User: A proline sits in a loop of this winged helix-turn-helix domain-containing protein from Nocardioides, facing a nanobody. What makes a design suit that site?

Target: MLAVQDVRLDPETGQVWRGDDEIRLARKELQLLRALMARPGDIVTRGELMSEVWQTSFYTSSKTIDVHLGWLRRKLGDDPRNPTLITTHRGRGLRFETHAAGRGA

Starting nanobody: EVQLQASGGGLVQAGGSLRLSCAASRSLSDFIVMGWYRQAPGKQRELVASIFSDGYKFYPDSVKGRFAISRDNAENTVYLQMNSLKPEDTAVYYCNTLDSSGNRFWGQGTQVTVSS

In silico complex, binder last:
Amino acid sequence: MLAVQDVRLDPETGQVWRGDDEIRLARKELQLLRALMARPGDIVTRGELMSEVWQTSFYTSSKTIDVHLGWLRRKLGDDPRNPTLITTHRGRGLRFETHAAGRGA
Amino acid sequence: EVQLQASGGGLVQAGGSLRLSCAASRSLSDFIVMGWYRQAPGKQRELVASIFSDGYKFYPDSVKGRFAISRDNAENTVYLQMNSLKPEDTAVYYCNTLDSSGNRFWGQGTQVTVSS
Repeated sequence: MLAVQDVRLDPETGQVWRGDDEIRLARKELQLLRALMARPGDIVTRGELMSEVWQTSFYTSSKTIDVHLGWLRRKLGDDPRNPTLITTHRGRGLRFETHAAGRGA
Repeated sequence: EVQLQASGGGLVQAGGSLRLSCAASRSLSDFIVMGWYRQAPGKQRELVASIFSDGYKFYPDSVKGRFAISRDNAENTVYLQMNSLKPEDTAVYYCNTLDSSGNRFWGQGTQVTVSS
């Protein structure tokens, strides 16, 4: 079980919860969330995400990641204008926050 | 307020093994995830293994199948078994924990040097 803040992901079943609410994710949304929650508080680079979720080291745009991130945030209720779960670190990558205040070690 | 003491580093030939230990000053049940990171000179620190409170383990592809994380709750200690070591595994290794309040704690590093 990956569990950070009030989000839980069961890597065997693919089930995801936010608090008491089960959240249905598409396959790539689930794989994106899993990659981030496996490294809570770490910036995961866009290259790592493309490699782990889309199984490619060749890419010319990270728009695929941004589209799936938008869908993932909406389903989790994570406001993209003021996110508390997943933050974007321009030029670096994405981070699943360890605390709602957005602070990580 | 959390002390993490990493040990077990050293010099080893390629293909060899080492076991790292990380003793915590608190019960491991206080943490939601515990892990090992490494940093080679001039490179960013990277995760090499983590273990979640329920025993779920994660490894990046670079070490999967060669490294194994484990814990001993009675001794408040997390271990990293490193097998089939390569020169590119040469780095300072750090243990790290994350508690349920989102606080992250780092141990001092232990040097691992793998000679060809």

Advisor: That proline is the target's P40, in a loop running from R39 to D42. Nearby are the target's N-terminal residues, helical A38, and loop residues P11, T98 and H99. Numbering is sequential along each chain, not by an antibody scheme. All structures and binding effects here are computed from modelled interfaces, not measured. Each candidate is compared with the parent sequence, the best design so far.

User: In the nanobody's CDR1, V33 grazes the target's P40 and M34 has no steady contact. Does V33->F/M34->V gain or lose affinity?

Advisor: It gains predicted affinity and becomes the parent sequence. F33 packs against P40, while V34 stays out of contact. Aromatic rings suit proline's flat face, a plausible reason, though neither change is tested alone.

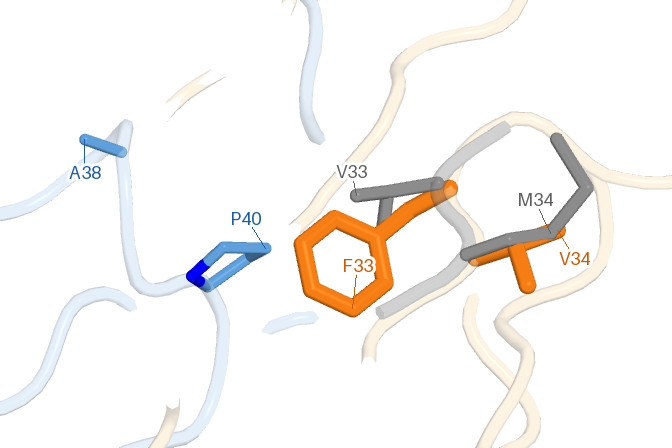
V33->F/M34->V near the target's A38 and P40, with old side chains gray, new ones orange and target residues blue. Throughout, dashed lines are the polar contacts of just the one model drawn; the text goes by what most predictions agree on, which may be fewer bonds.

User: I32 brushes the target's A3, and the backbone of G102 in CDR3 hydrogen-bonds to its T98. What happens with I32->W/G102->E?

Advisor: Predicted binding decreases sharply. W32 lies against the target's V4 and P40, and E102 against T98 and H99, its backbone now bonding to H99. The added contacts don't explain the loss.

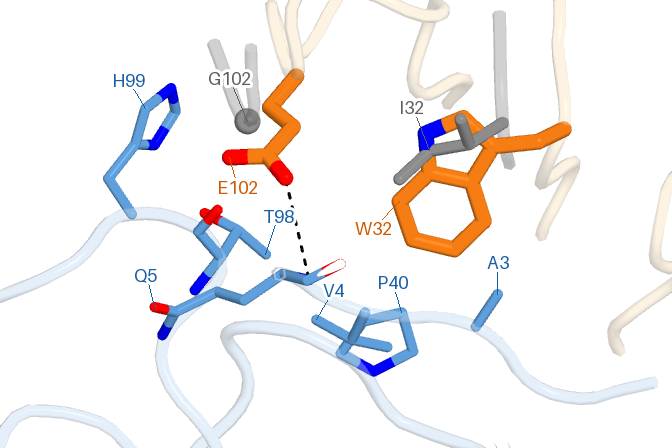
I32->W/G102->E with the target's V4, P40, T98 and H99.

User: R104 in CDR3 hydrogen-bonds to the backbone of the target's P40. Might R104->D bind more poorly?

Advisor: Yes, much poorer binding is expected, and no reliable pose emerges. Aspartate cannot donate that bond, and probably repels the target's nearby D42.

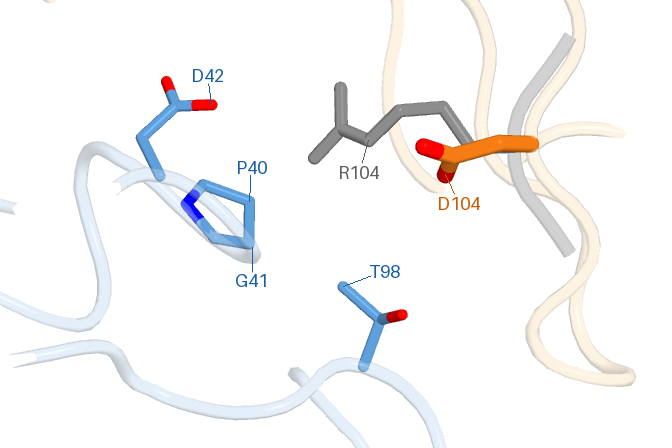
R104->D laid onto the parent's pose, beside the target's P40, G41 and D42.

User: S101 in CDR3 only skims the target's T98 and H99. Characterise the effect of S101->H.

Advisor: Neutral: modelled binding is about the same, and the parent sequence stays. Histidine is just as peripheral, so this side chain seems to matter little.

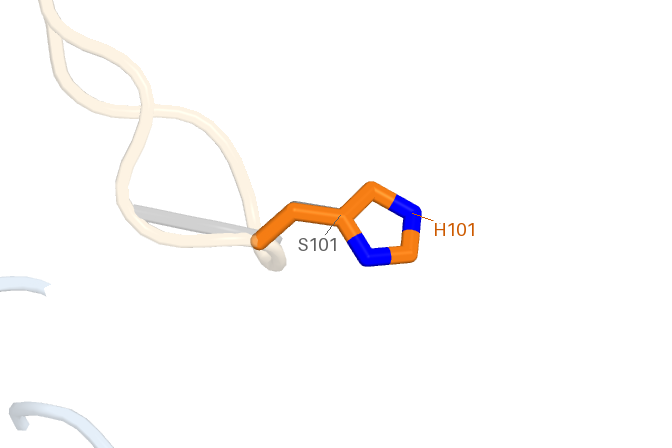
S101->H, with no target residue close enough to be drawn.

User: Y56 in CDR2 rests on the target's L2 and P11, and L98 in CDR3 on its P40 and T98. Does Y56->T/L98->R gain or lose affinity?

Advisor: It loses a great deal of predicted affinity, leaving the pose uncertain. One change shrinks an aromatic contact and the other puts charge against proline; either could be responsible.

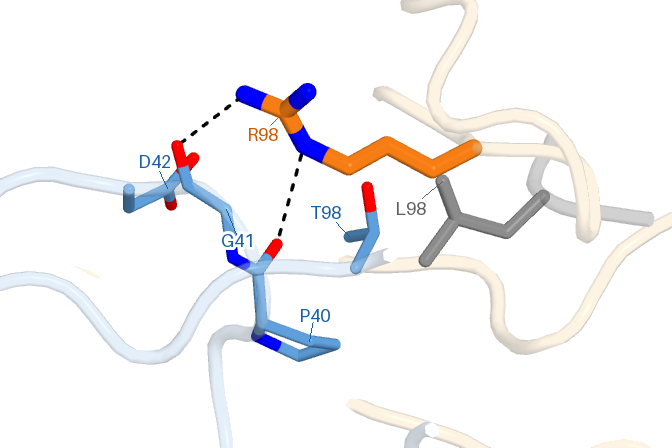
L98->R beside the target's P40, D42 and T98.

User: F33 and R104 both engage the target's P40. What happens with F33->V/R104->K?

Advisor: Predicted binding decreases. V33 still touches P40, and K104 keeps the backbone bond, adding contact with the target's G41 and a salt bridge to D42. The nanobody's F58 leaves the target's R39. Losing the ring at 33 may outweigh the salt bridge, but the effects aren't separated.

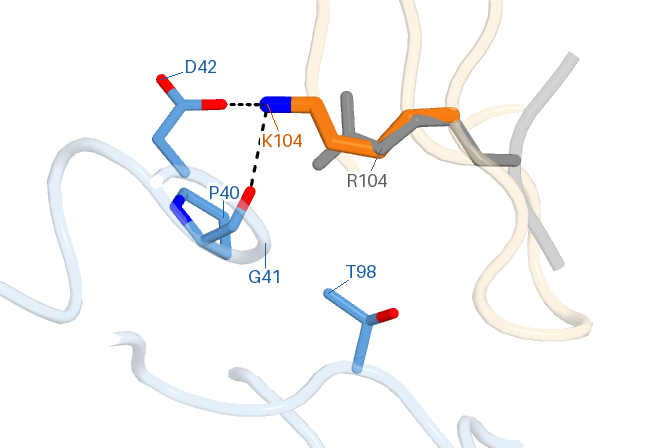
R104->K with the target's P40, G41 and D42.

User: F58 in CDR2 covers the target's A38 and R39, while S101 skims its T98 and H99. Might F58->H/S101->T bind more poorly?

Advisor: No; predicted binding is similar, and the parent sequence stays. H58 keeps only A38, and T101 remains marginal, suggesting that the R39 contact at 58 is dispensable.

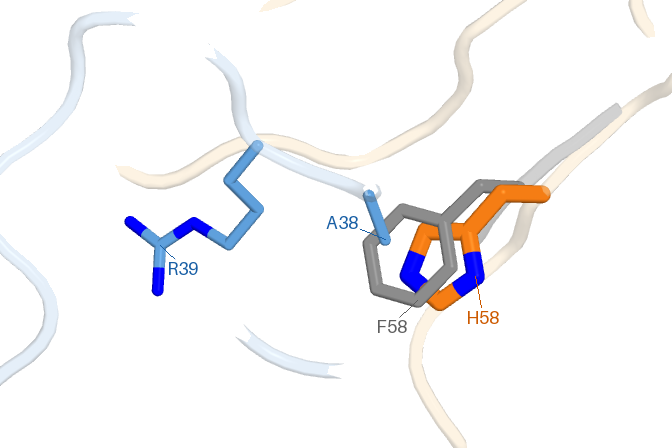
F58->H near the target's A38 and R39.

User: L98 sits against the target's P40 and T98. Characterise L98->I.

Advisor: Favourable: predicted binding improves, and this becomes the parent sequence. Isoleucine touches the same residues, so the contacts alone don't explain it. Branching nearer the backbone may give a snugger fit.

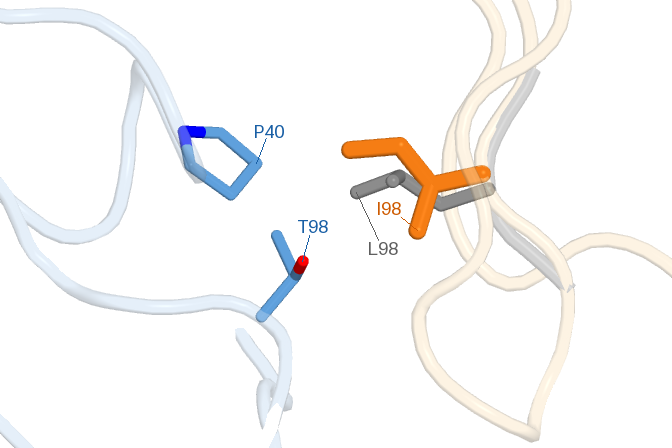
L98->I with the target's P40 and T98.

User: Y56 lies on the target's L2 and P11, and G102's backbone now bonds to both its T98 and H99. Does Y56->H/G102->S gain or lose affinity?

Advisor: It loses heavily in the prediction, with no dependable pose. Histidine offers less nonpolar surface and serine may crowd the backbone contact, but their shares are unknown.

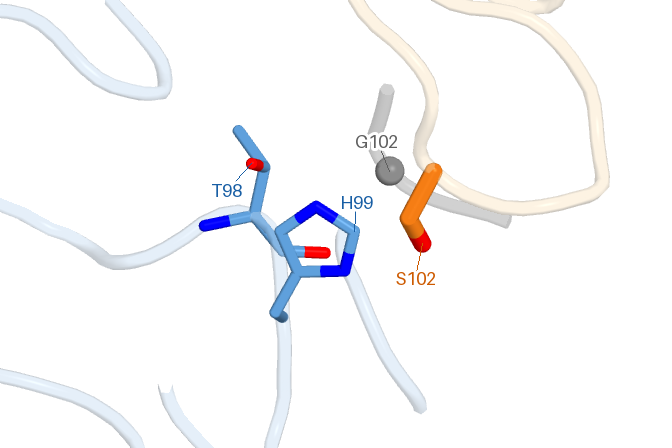
G102->S laid onto the parent's pose, beside the target's T98 and H99.

User: G102 holds those backbone bonds, while R104 bonds to the target's P40 and now forms a salt bridge with its D42. What happens with G102->A/R104->L?

Advisor: Predicted binding decreases steeply, and the placement is uncertain. Leucine can make neither of arginine's polar contacts, though alanine may also contribute.

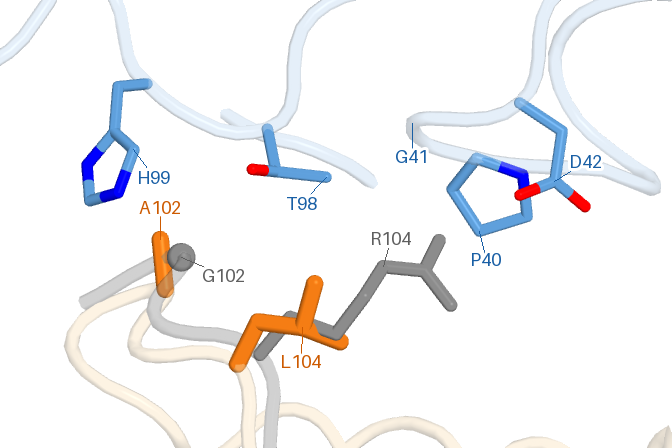
G102->A/R104->L laid onto the parent's pose, with the target's P40, D42, T98 and H99.

User: I98 contacts the target's P40 and T98. Might I98->F bind more poorly?

Advisor: Yes, far poorer binding is expected, without a trustworthy pose. A space that suits leucine and isoleucine is probably too tight for a rigid ring.

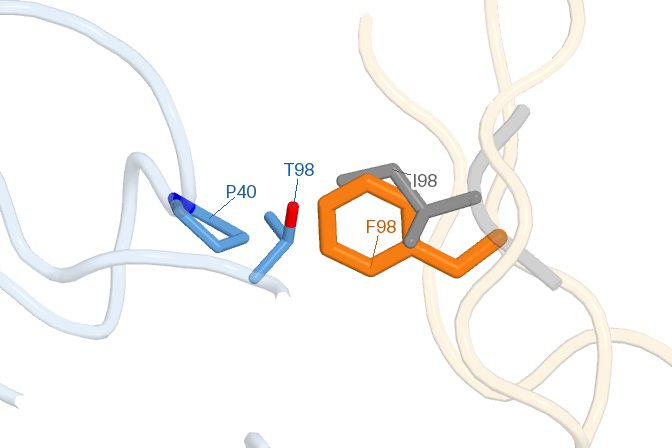
I98->F beside the target's P40 and T98.

User: Characterise G102->A alone, where glycine's backbone bonds to the target's T98 and H99.

Advisor: Unfavourable: predicted binding suffers greatly. Alanine touches both residues but loses the hydrogen bonds, and the nanobody's F52 loses a contact with the target's P40. Even a methyl group seems to disturb the close approach or loop shape that glycine allows. That could also account for the earlier pairs that replace G102.

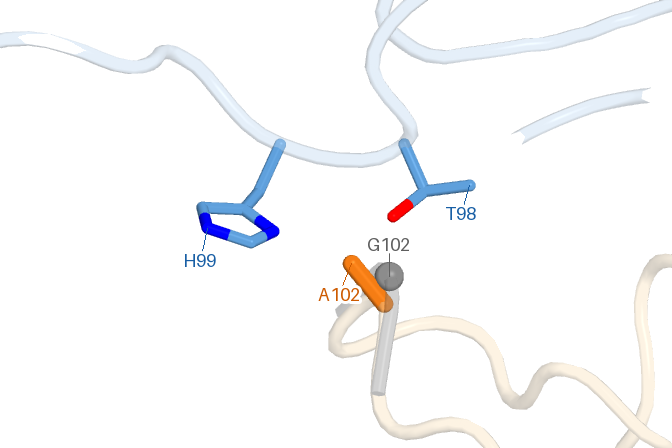
G102->A with the target's T98 and H99.

User: With Y56 on the target's L2 and P11, and G102 bonded to its T98 and H99, does Y56->M/G102->R gain or lose affinity?

Advisor: It loses much of its predicted affinity, and no clear pose emerges. Replacing glycine could be enough, so this says little about methionine at 56.

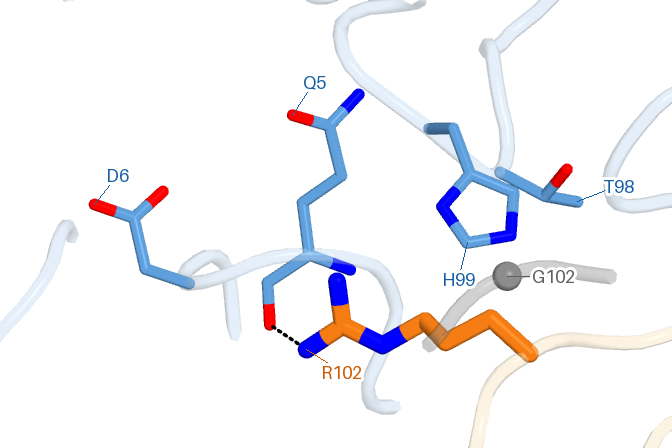
G102->R near the target's Q5, D6, T98 and H99.

User: S29 in CDR1 has no steady contact, and F58 lies on the target's A38 and R39. What happens with S29->L/F58->I?

Advisor: Predicted binding increases, making this the parent sequence. L29 stays out of contact. I58 keeps A38 and trades R39 for the target's L2, while the nanobody's F52 comes off P40. Aliphatic packing against leucine is a plausible gain, though an indirect effect of L29 remains possible.

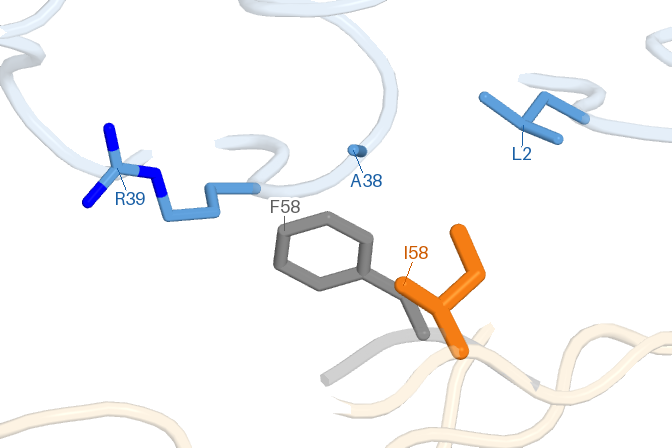
F58->I with the target's L2, A38 and R39.

User: F33 meets the target's P40, and F52 in CDR2 its L2. Might F33->Y/F52->L bind more poorly?

Advisor: Yes, much poorer binding is expected. Both contacts persist, and the nanobody's N103 gains a hydrogen bond to the target's H99, so the contacts offer no explanation. The added hydroxyl or the lost ring may spoil the fit.

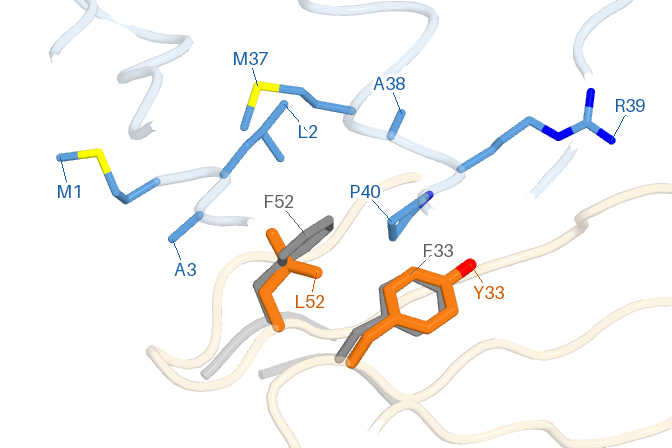
F33->Y/F52->L with the target's L2, A38 and P40.

User: F52 touches the target's L2, while D54 in CDR2 rests on its M1 and hydrogen-bonds to that residue's backbone. Characterise F52->L/D54->G.

Advisor: Strongly unfavourable: modelled binding suffers. L52 touches the target's L2 and A38, but G54 hardly reaches M1 and the nanobody's I58 leaves L2. The hold on the N-terminus appears to loosen.

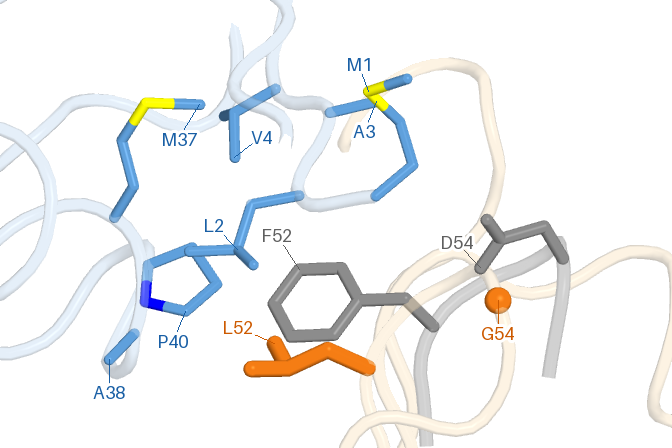
F52->L/D54->G with the target's M1, L2 and A38.

User: From those same contacts with the target's L2 and M1, does F52->L/D54->Q gain or lose affinity?

Advisor: It loses predicted affinity by a wide margin. L52 touches the target's L2 and P40. Q54 rests on M1 without the hydrogen bond, which the nanobody's S53 now supplies, and I58 again leaves L2. The recurring F52->L is a suspect, but it is not isolated.

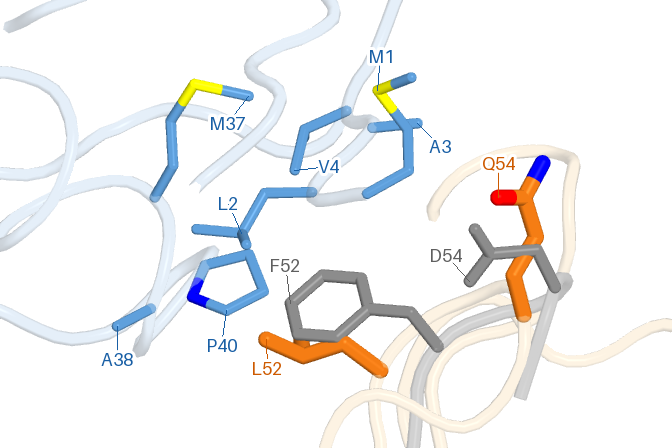
F52->L/D54->Q with the target's M1, L2 and P40.

User: F33 covers the target's P40, and S50 in CDR2 just reaches its A38. What happens with F33->L/S50->D?

Advisor: Predicted binding decreases markedly, and the pose is unresolved. Removing the ring from proline or placing a charge by nonpolar A38 could each be costly.

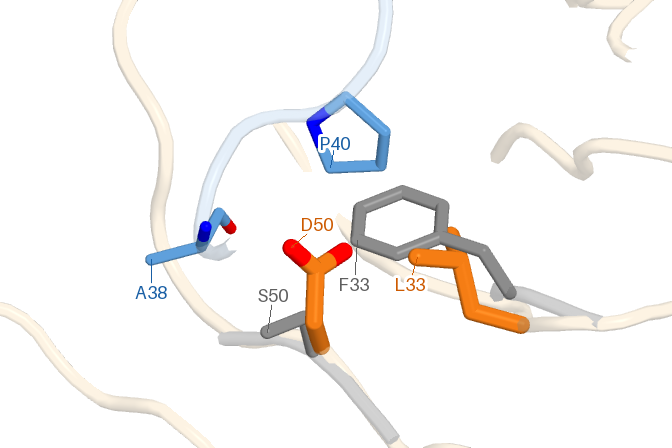
F33->L/S50->D laid onto the parent's pose, beside the target's A38 and P40.

User: F52 contacts the target's L2, and G102's backbone bonds to its T98. Might F52->L/G102->A bind more poorly?

Advisor: Yes, far poorer binding is expected, with no convincing pose. G102->A is damaging by itself, so leucine's share remains unclear.

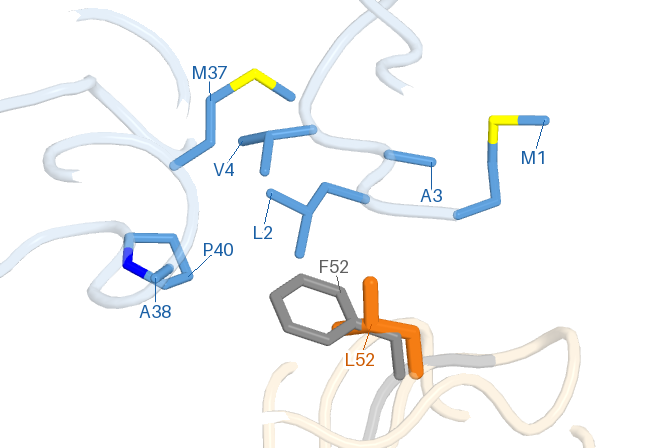
F52->L near the target's L2, A38 and P40.

User: Which design comes out best, and what does this target want?

Advisor: The best carries S29->L/V33->F/M34->V/F58->I/L98->I. It is predicted to bind far better than the start, with a confidently modelled interface.

Final nanobody: EVQLQASGGGLVQAGGSLRLSCAASRSLLDFIFVGWYRQAPGKQRELVASIFSDGYKIYPDSVKGRFAISRDNAENTVYLQMNSLKPEDTAVYYCNTIDSSGNRFWGQGTQVTVSS

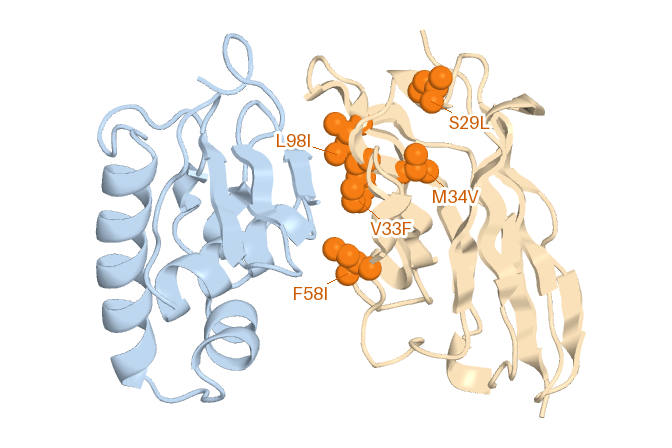
The final complex, with the target pale blue, the nanobody pale orange and side chains that differ from the start as orange spheres.

The predictions favor surrounding the target's P40 with an aromatic ring at nanobody position 33, a compact branched side chain at 98, and arginine at 104, which bonds to P40's backbone and pairs with the target's D42. They favor glycine at 102, for a backbone bond to the target's T98.

Around the target's N-terminus, they favor nonpolar packing from F52, Y56 and I58 on L2, with I32 on V4 and D54 bonding to M1, although none of these is changed alone. Framework Y37 and L47 meet the target's D42 and R39 but are untested, and position 101 appears tolerant.

The predictions argue against a side chain at 102, an acid at 104 and a bulky ring at 98. More tentatively, they discourage replacing F33, F52 or Y56, since every paired change that does so fares worse.